Mutations in a minibinder against a thioredoxin domain-containing protein

The target was a thioredoxin domain-containing protein, or possibly one domain of it. Its binding site comprised a largely nonpolar stretch of loop and helix, a neighbouring helix, and further loops bearing aromatic and acidic side chains. The binder was a 65-residue minibinder that addressed this site with two helices and an N-terminal loop.

Target sequence: MSLIQVGAVAPNFSVKDNNDKPLSLSDFKGKKVLLSWHPIAWTPVCTDQMRALENNWDKFESMNTVALGFSVDPTPCKKVWAVALGLKNLRIPSDFWPHGKVARDYGIFMEEEGMSQRVNIIIDEKGIVQWVKVYPLSELPDINEVIQVLSTM

Starting binder sequence: NKYEGDKEDFKIQKKIYNLYKYYYYRYELFKKQGNDELAEKAKEKYEEILVAMIMHGPKILKRMQ

Backbone model:
């Protein structure tokens, strides 16, 4: 699948978060949604990527934005990781089963690696993709870049 | 540099993850075939691997401190 383009209708998803609670994109109509993807849980860059989302939760909320931390890791892994990171607000849903289905729908699944690229995707209040950035796997995304984009929307 | 070793951490987590995925696929296959006995054995395996995944991860967090 090719990378999702700005202007596309964001594919819906129905997954479970780190607390086994159901989560669908359609739940967030009327809000901006930041989908923040990482390849695999527990690794240092992925860890700080999730911490950046949590640490800026109030800022996202002030901009009518919900951030979600996605990866293909199974829900029990995401549950323990969320506790270890001290996440209070951020939900980190699992794209494990069907394996990588959401990542494939967004064109960010790496077939050889079996996991997603590192990507930030901003979806507007009407469910339309407005911003997409793919990052090298070794790079921590600059959260202020994301905040700046949101502030112009 | 707290990201020193990120590449090696990625390799290790990926190996554990791939083993978990292998047995989870076997579980789904045997469930689809109606073979509950083999499905349960596959489930026992991926649950064991989950323990390894969860036990290894916190060691990474300690190194970042």
């Amino acid at each position: 699948m090719s990378l999702i383009q700005v202007g596309a209708v964001a594919p819906n998803f129905s997954v479970k978060d780190n607390n086994d609670k159901p989560l669908s994109l359609s739940d967030f109509k009327g809000k901006k949604v930041l989908l923040s993807w990482h390849p695999i849980a527990w690794t240092p860059v992925c860890t700080d990527q999730m911490r950046a989302l949590e640490n800026n939760w109030d800022k996202f909320e002030s901009m009518n934005t919900v951030a979600l931390g996605f990866s293909v890791d199974p829900t029990p892994c995401k549950k323990v990781w969320a506790v270890a990171l001290g996440l209070k607000n951020l939900r980190i849903p699992s794209d494990f089963w069907p394996h990588g289905k959401v990542a494939r729908d967004y064109g960010i699944f790496m077939e050889e690696e079996g996991m997603s690229q590192r990507v930030n995707i901003i979806i507007d209040e009407k469910g339309i993709v407005q911003w997409v950035k793919v990052y090298p796997l070794s790079e921590l995304p600059d959260i202020n870049e994301v905040i700046q984009v949101l502030s112009t929307m | 540099n707290k990201y020193e070793g990120d590449k090696e951490d990625f390799k290790i987590q990926k190996k554990i993850y791939n083993l978990y995925k292998y047995y989870y696929y076997r579980y789904e296959l045997f469930k689809k075939q109606g073979n509950d006995e083999l499905a349960e054995k596959a489930k026992e395996k991926y649950e064991e691997i989950l323990v390894a995944m969860i036990m290894h991860g916190p060691k990474i967090l300690k190194r970042m401190q």

All structures and binding outcomes here were computer predictions, not measurements. Each round mutated the running best, initially the starting binder, and was compared with it. Mutations always refer to the binder.

1. For binding to the target, Y3R with D6L was predicted to be very harmful. In the binder's N-terminal loop, Tyr3 had rested against target Pro44, Val45 and Leu140 and hydrogen-bonded to Asp48, whereas arginine found no stable partner. In the first helix, Leu6 retained target Pro44 but could not reproduce the aspartate's hydrogen bond to the Val45 backbone. Binder Lys2 also lost its salt bridge to target Asp48.

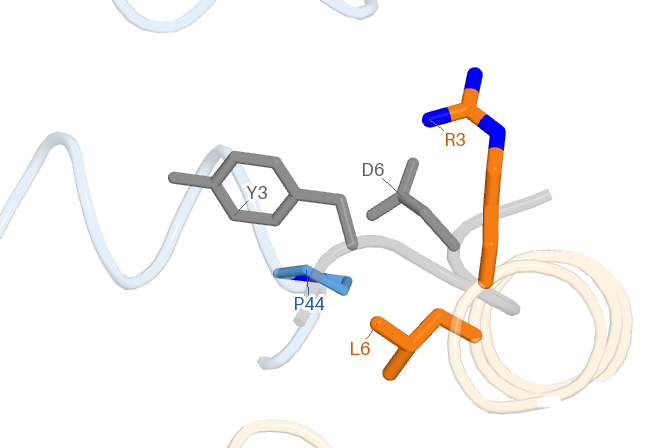
Y3R and D6L near target Pro44, with the old binder overlaid on the new pose, old side chains in gray, new ones in orange and target residues in blue. These views use one predicted model apiece and draw its polar contacts as dashes; the description keeps to bonds found in a majority of the models.

2. When Y17W and Y24E were introduced, the computed verdict was severe impairment. These first-helix tyrosines had both touched target Phe96, with Tyr17 also contacting Ile40, Val72, Pro74 and His99, and Tyr24 reaching Trp97. The variant could not be placed reliably, so crowding by tryptophan and a charge facing aromatic rings remained only possible causes.

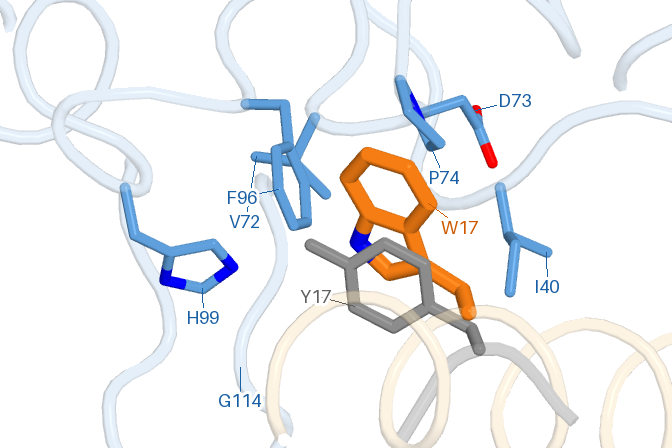
Y17W, overlaid on the earlier pose, near target Ile40, Val72, Pro74, Phe96 and His99.

3. What D9L and Y25F did to predicted binding was weaken it. Both first-helix positions kept their target partners, Pro44 for residue 9 and Trp97 and His99 for residue 25. Binder Asp6 drew back from target Val45, and binder Leu61 from target Trp42, but the contacts offered no clear explanation.

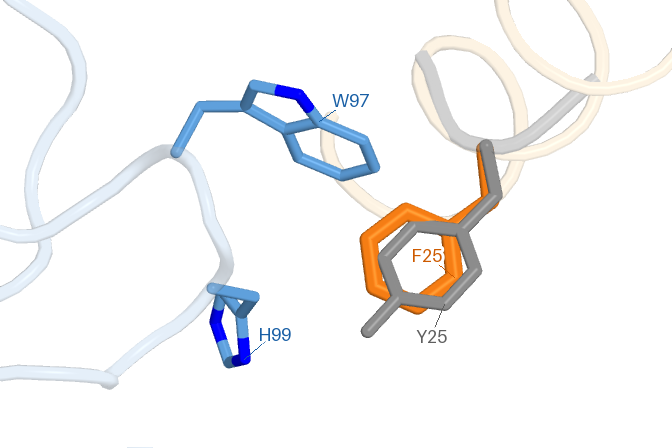
Y25F beside target Trp97 and His99.

4. The pair F10W and L50A proved highly detrimental to modelled binding. In the first helix, tryptophan kept the phenylalanine's contacts with target Pro39 and Met115 but exchanged Ile40 for Leu137. In the second, Leu50 had covered target Pro76 and Cys77, while alanine only grazed Pro76. Either loss of nonpolar contact could have been responsible.

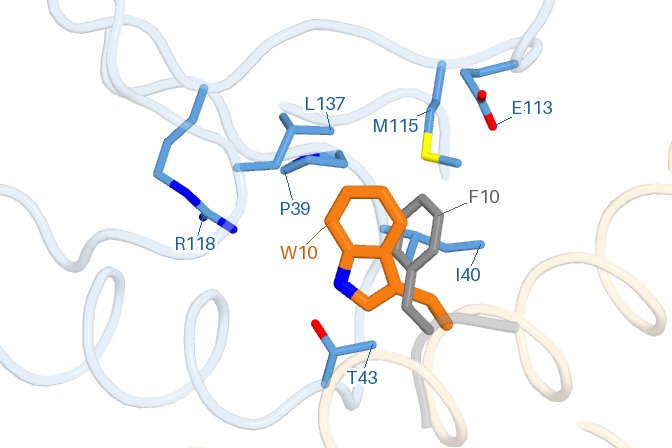
F10W among target Pro39, Ile40, Met115 and Leu137.

5. With Y24S and M53E in place, binding was expected to be impaired. Serine at position 24 retained target Phe96 but not Trp97. In the second helix, Met53 had lain against target Pro74 and Cys77. Glutamate gave up Pro74 and hydrogen-bonded to Trp42, but sat near the negatively charged Asp73, where repulsion may have offset the new bond.

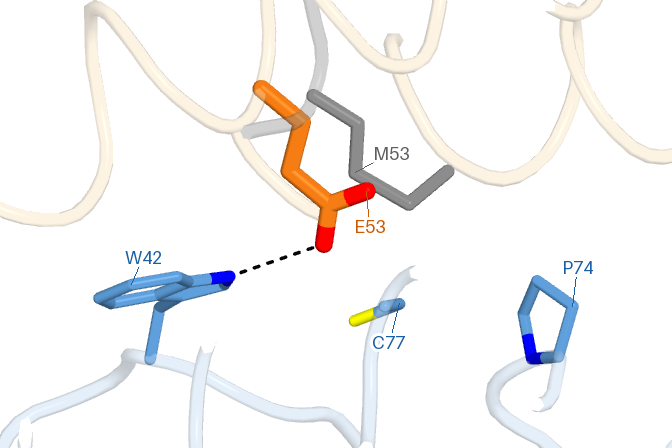
M53E near target Trp42, Pro74 and Cys77.

6. Together, Y17D and K21Y weakened predicted binding. Of the tyrosine's target partners, binder Asp17 kept only Ile40, and it too brought a negative charge close to target Asp73. One turn along the helix, Tyr21 added target Trp97 to the lysine's contacts with Phe96 and His99. The aspartate therefore seemed the likelier liability.

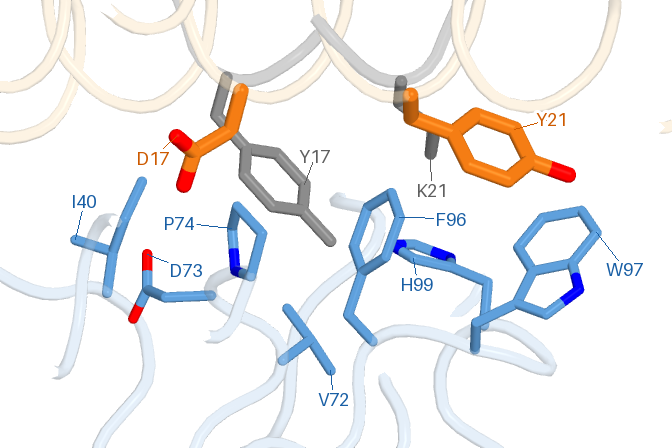
Y17D and K21Y near target Ile40, Asp73, Phe96, Trp97 and His99.

7. For computed binding, Y3Q with I60A was very damaging. Like arginine earlier, glutamine at position 3 made no lasting contact, and the salt bridge from binder Lys2 to target Asp48 again disappeared. In the second helix, Ile60 had engaged target Trp42 and Pro44, whereas alanine hardly reached Trp42. Both mutations thus removed cover from target Pro44.

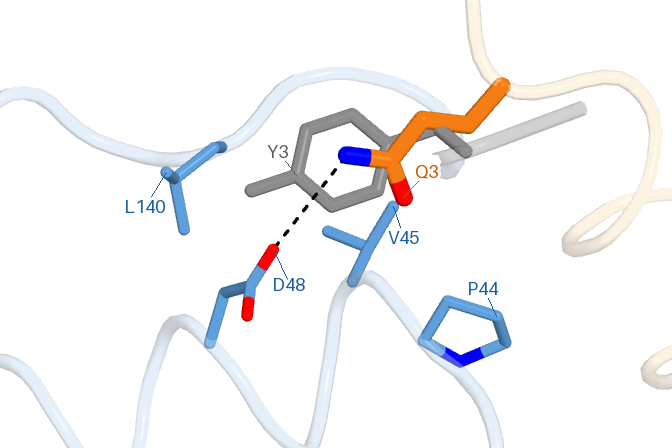
Y3Q near target Pro44, Val45, Asp48 and Leu140.

8. When D6E and Q13R were introduced, the predicted verdict was improvement. Binder Glu6 preserved the aspartate's contacts, including the hydrogen bond to the target Val45 backbone. In the first helix, Gln13 had touched target Ile40 and Thr43, while arginine lay along Ile40 and Trp42 and hydrogen-bonded to the Ala41 backbone. A long nonpolar stem ending in a hydrogen-bond donor plausibly suited this loop, although neither mutation was tested alone. Both were carried forward.

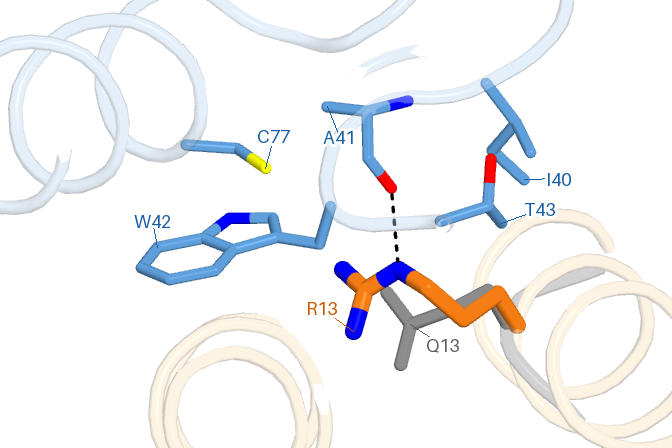
Q13R beside target Ile40, Ala41, Trp42 and Thr43.

9. What R13E and K21R did to modelled binding was weaken it greatly. Binder Arg13 had bonded to the target Ala41 backbone, and binder Lys21 had met target Phe96 and His99. No dependable binding arrangement emerged for the variant. Charge reversal at position 13 was the more drastic change and hence the likelier cause.

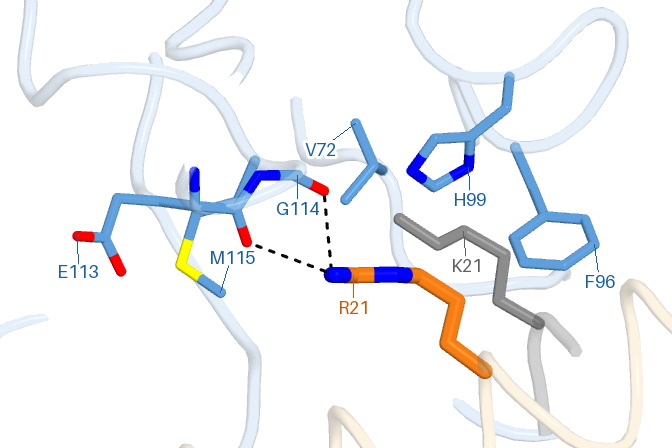
K21R near target Phe96, His99 and Glu113.

10. The combination of D9G and R13Y was unfavorable for predicted binding. Binder Tyr13 still touched target Ile40 and Trp42, but hydrogen-bonded to Asp73 instead of the Ala41 backbone. Glycine at position 9 lost target Pro44 and may also have destabilized the helix. A new salt bridge from binder Glu6 to target Arg118 did not compensate.

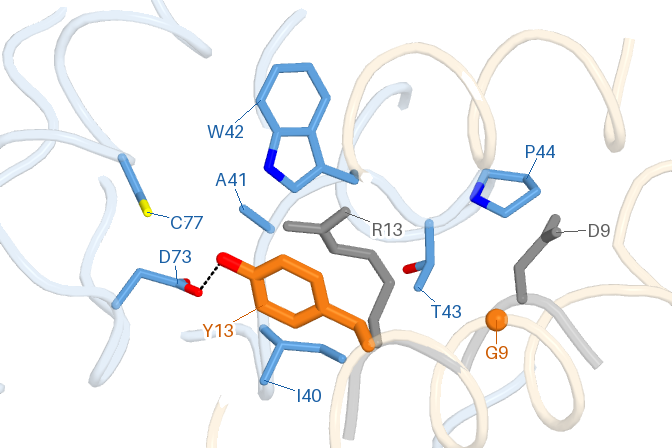
R13Y and D9G near target Ile40, Ala41, Trp42, Pro44 and Asp73.

11. Introducing D9W and R13M led to a computed impairment. Binder Trp9 touched target Pro44 just as aspartate had, gaining no partner for its bulk. Binder Met13 retained target Ile40 and Trp42 but lacked a donor for the Ala41 backbone, suggesting that nonpolar contact alone did not replace arginine.

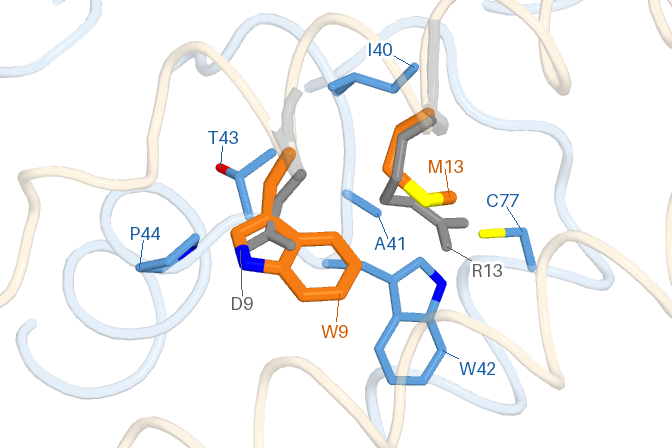
R13M and D9W near target Ile40, Ala41, Trp42 and Pro44.

12. Y17L and I49A jointly strengthened predicted binding. Leucine at position 17 kept target Ile40 while giving up the tyrosine's other contacts, including hydrogen bonds to His99 and the Val72 backbone. Position 49, in the second helix, had no persistent target contact before or after. The contacts did not explain the gain, but the tyrosine's bonds were evidently dispensable here. Both mutations entered the running best.

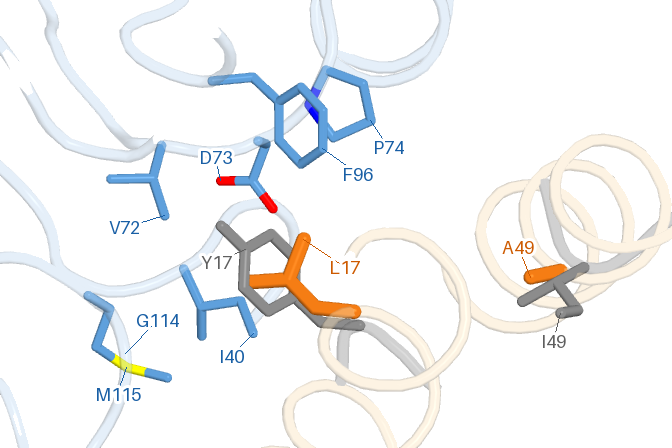
Y17L and I49A, shown with target Ile40, Val72, Pro74 and Phe96.

13. For binding to the target, Y25F with I60M was computed to be very harmful. Binder Phe25 touched target Trp97 as tyrosine had. Binder Ile60 had spanned target Trp42, Thr43 and Pro44, but methionine kept only Trp42. Branched isoleucine may have fitted this surface better, although Y25F had also been part of the setback in round 3.

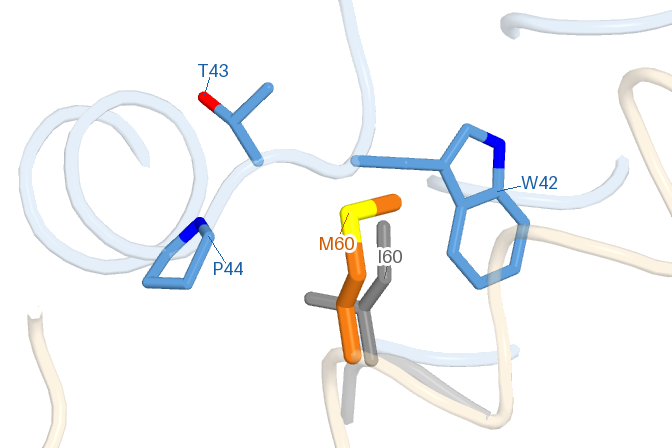
I60M near target Trp42, Thr43 and Pro44.

14. With R13A and P58Y introduced, the predicted verdict was a large impairment. Binder Arg13 and Pro58, the latter in the second helix, had both contacted target Trp42. The variant's placement was too uncertain to assign new contacts. Alanine could not have supplied arginine's reach or hydrogen bond, and the tyrosine's contribution remained unknown.

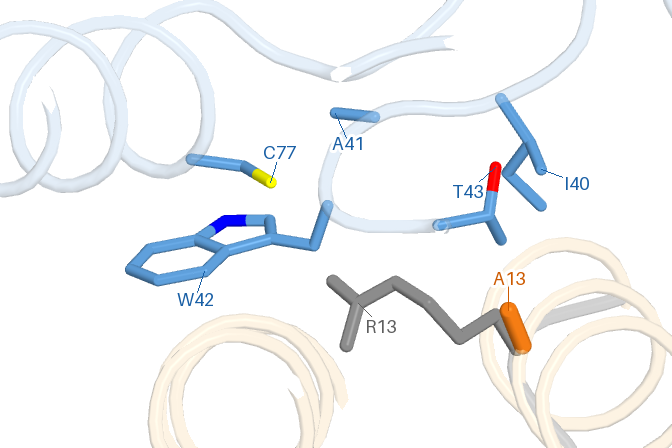
R13A, overlaid on the earlier pose, near target Ile40, Ala41 and Trp42.

15. What D9N and R13T did to expected binding was weaken it sharply. Binder Thr13 kept target Ile40 but lost Trp42 and the Ala41 bond, probably because it was too short. Binder Asn9 only brushed target Pro44, and binder Glu6 lost its bond to the target Val45 backbone.

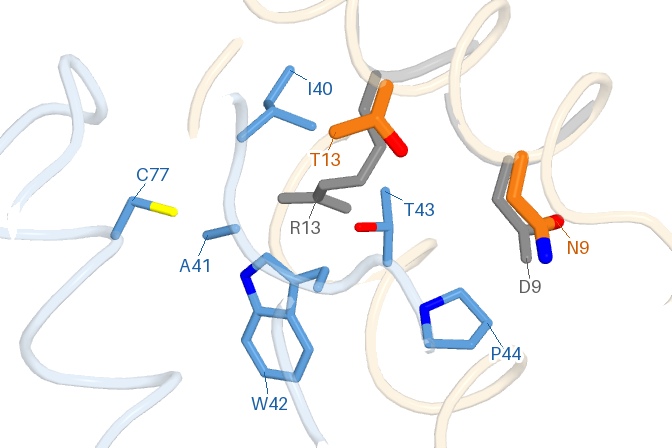
R13T and D9N near target Ile40, Ala41, Trp42 and Pro44.

16. The pair K2E and I54E was detrimental to predicted binding. In the binder's N-terminal loop, charge reversal abolished the salt bridge from Lys2 to target Asp48. In the second helix, Glu54 still met target Val80, but presented a carboxylate where isoleucine had offered a nonpolar match. Both changes may have contributed.

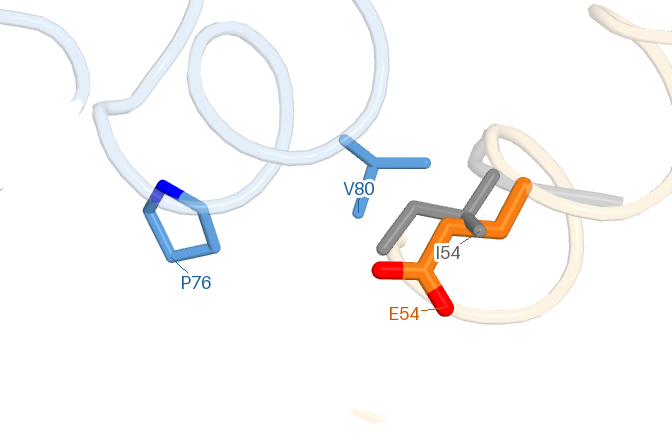
I54E near target Pro76 and Val80.

17. When N18H and P58L were introduced, modelled binding improved. In the first helix, Asn18 had lacked a stable partner, whereas histidine hydrogen-bonded to the target Glu113 backbone. Binder Leu58 kept the proline's contact with target Trp42 and may have suited the helix better. The two effects could not be separated, and both mutations were carried forward.

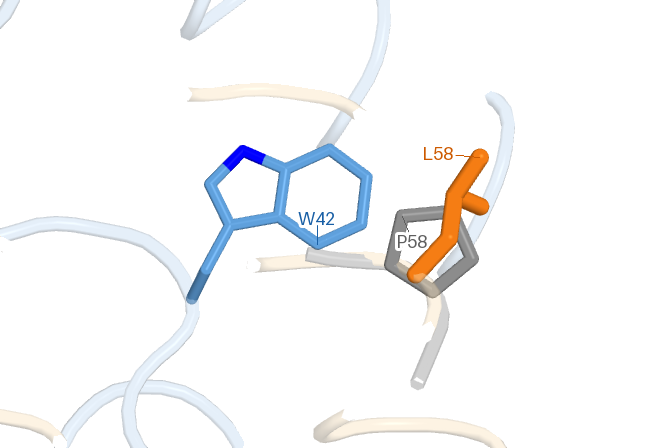
P58L beside target Trp42.

18. In combination, L17V and M64K weakened computed binding. In the running best, binder Leu17 reached target Ile40 and Phe96, but the shorter valine reached only Ile40. Near the end of the second helix, Lys64 kept target Pro44 and traded the methionine's Thr47 contact for a salt bridge to Asp48. That bridge apparently did not repay the losses, which included binder Ile60's contacts with target Trp42 and Thr43.

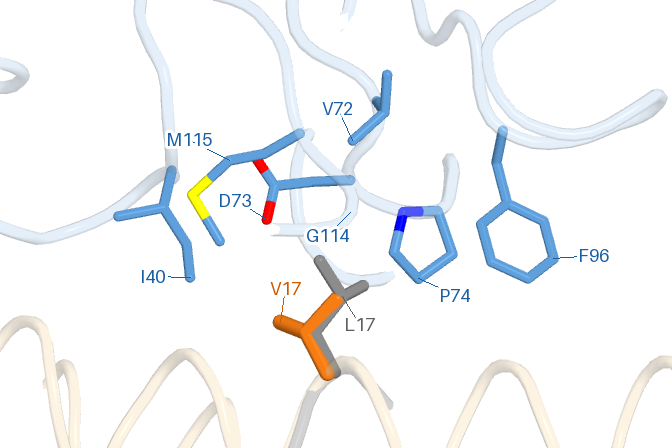
L17V near target Ile40, Pro74 and Phe96.

19. For predicted binding, Y3K with L50V was harmful. Binder Val50 preserved the leucine's contacts with target Pro76 and Cys77, whereas binder Lys3 held none of the tyrosine's. Binder Lys2 lost its salt bridge, and binder Glu6 its hydrogen bonds to target Thr43 and Val45. The pattern suggested that the tyrosine helped seat the binder's N-terminal end.

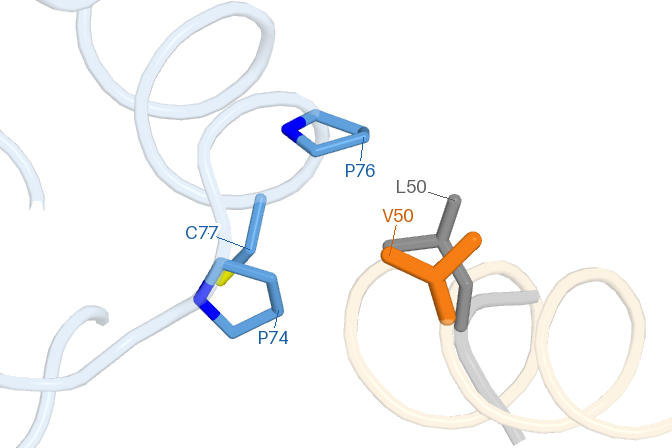
L50V near target Pro74, Pro76 and Cys77.

The overall best design came from round 17 and carried D6E, Q13R, Y17L, N18H, I49A and P58L. Its interface was modelled with confidence, and it was predicted to bind far better than the starting binder.

Final binder sequence: NKYEGEKEDFKIRKKILHLYKYYYYRYELFKKQGNDELAEKAKEKYEEALVAMIMHGLKILKRMQ

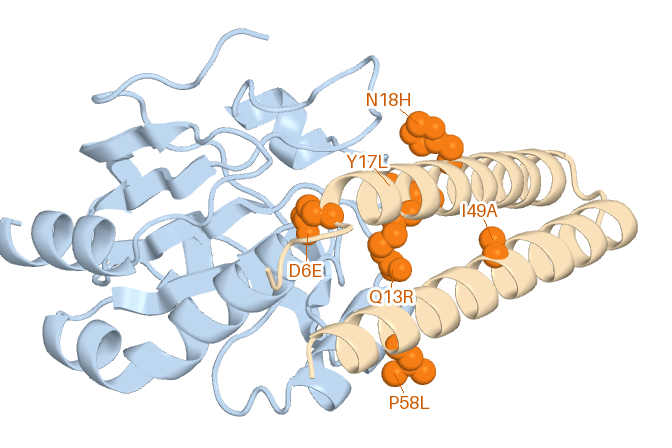
The final complex, with the target in pale blue, the binder in pale orange and side chains differing from the start as orange spheres.

Because mutations came in pairs, preferences at single positions were inferences. The predictions favored nonpolar cover for the target surface from Ile40 to Val45, supplied by binder Tyr3, Phe10, Leu17, Leu58, Ile60, Leu61 and Met64. They also favored polar groups reaching the target backbone, with binder Glu6 at Val45, Arg13 at Ala41 and His18 at Glu113. Binder Lys2 and Lys14 paired with target Asp48 and Glu113, respectively. Elsewhere, aliphatic or methionine side chains at binder positions 50, 53 and 54 suited target Pro74, Pro76, Cys77 and Val80, while binder tyrosines 20, 24 and 25 faced target Phe96 and Trp97.

The predictions disfavored designs that replaced binder Tyr3 with a flexible polar residue, exchanged Arg13 or Ile60, or cut Leu50 back to alanine. At binder position 17, medium-sized leucine was preferred, with tryptophan, valine and aspartate appearing only in poorer designs. Acidic side chains near target Asp73 or against nonpolar patches were likewise best avoided.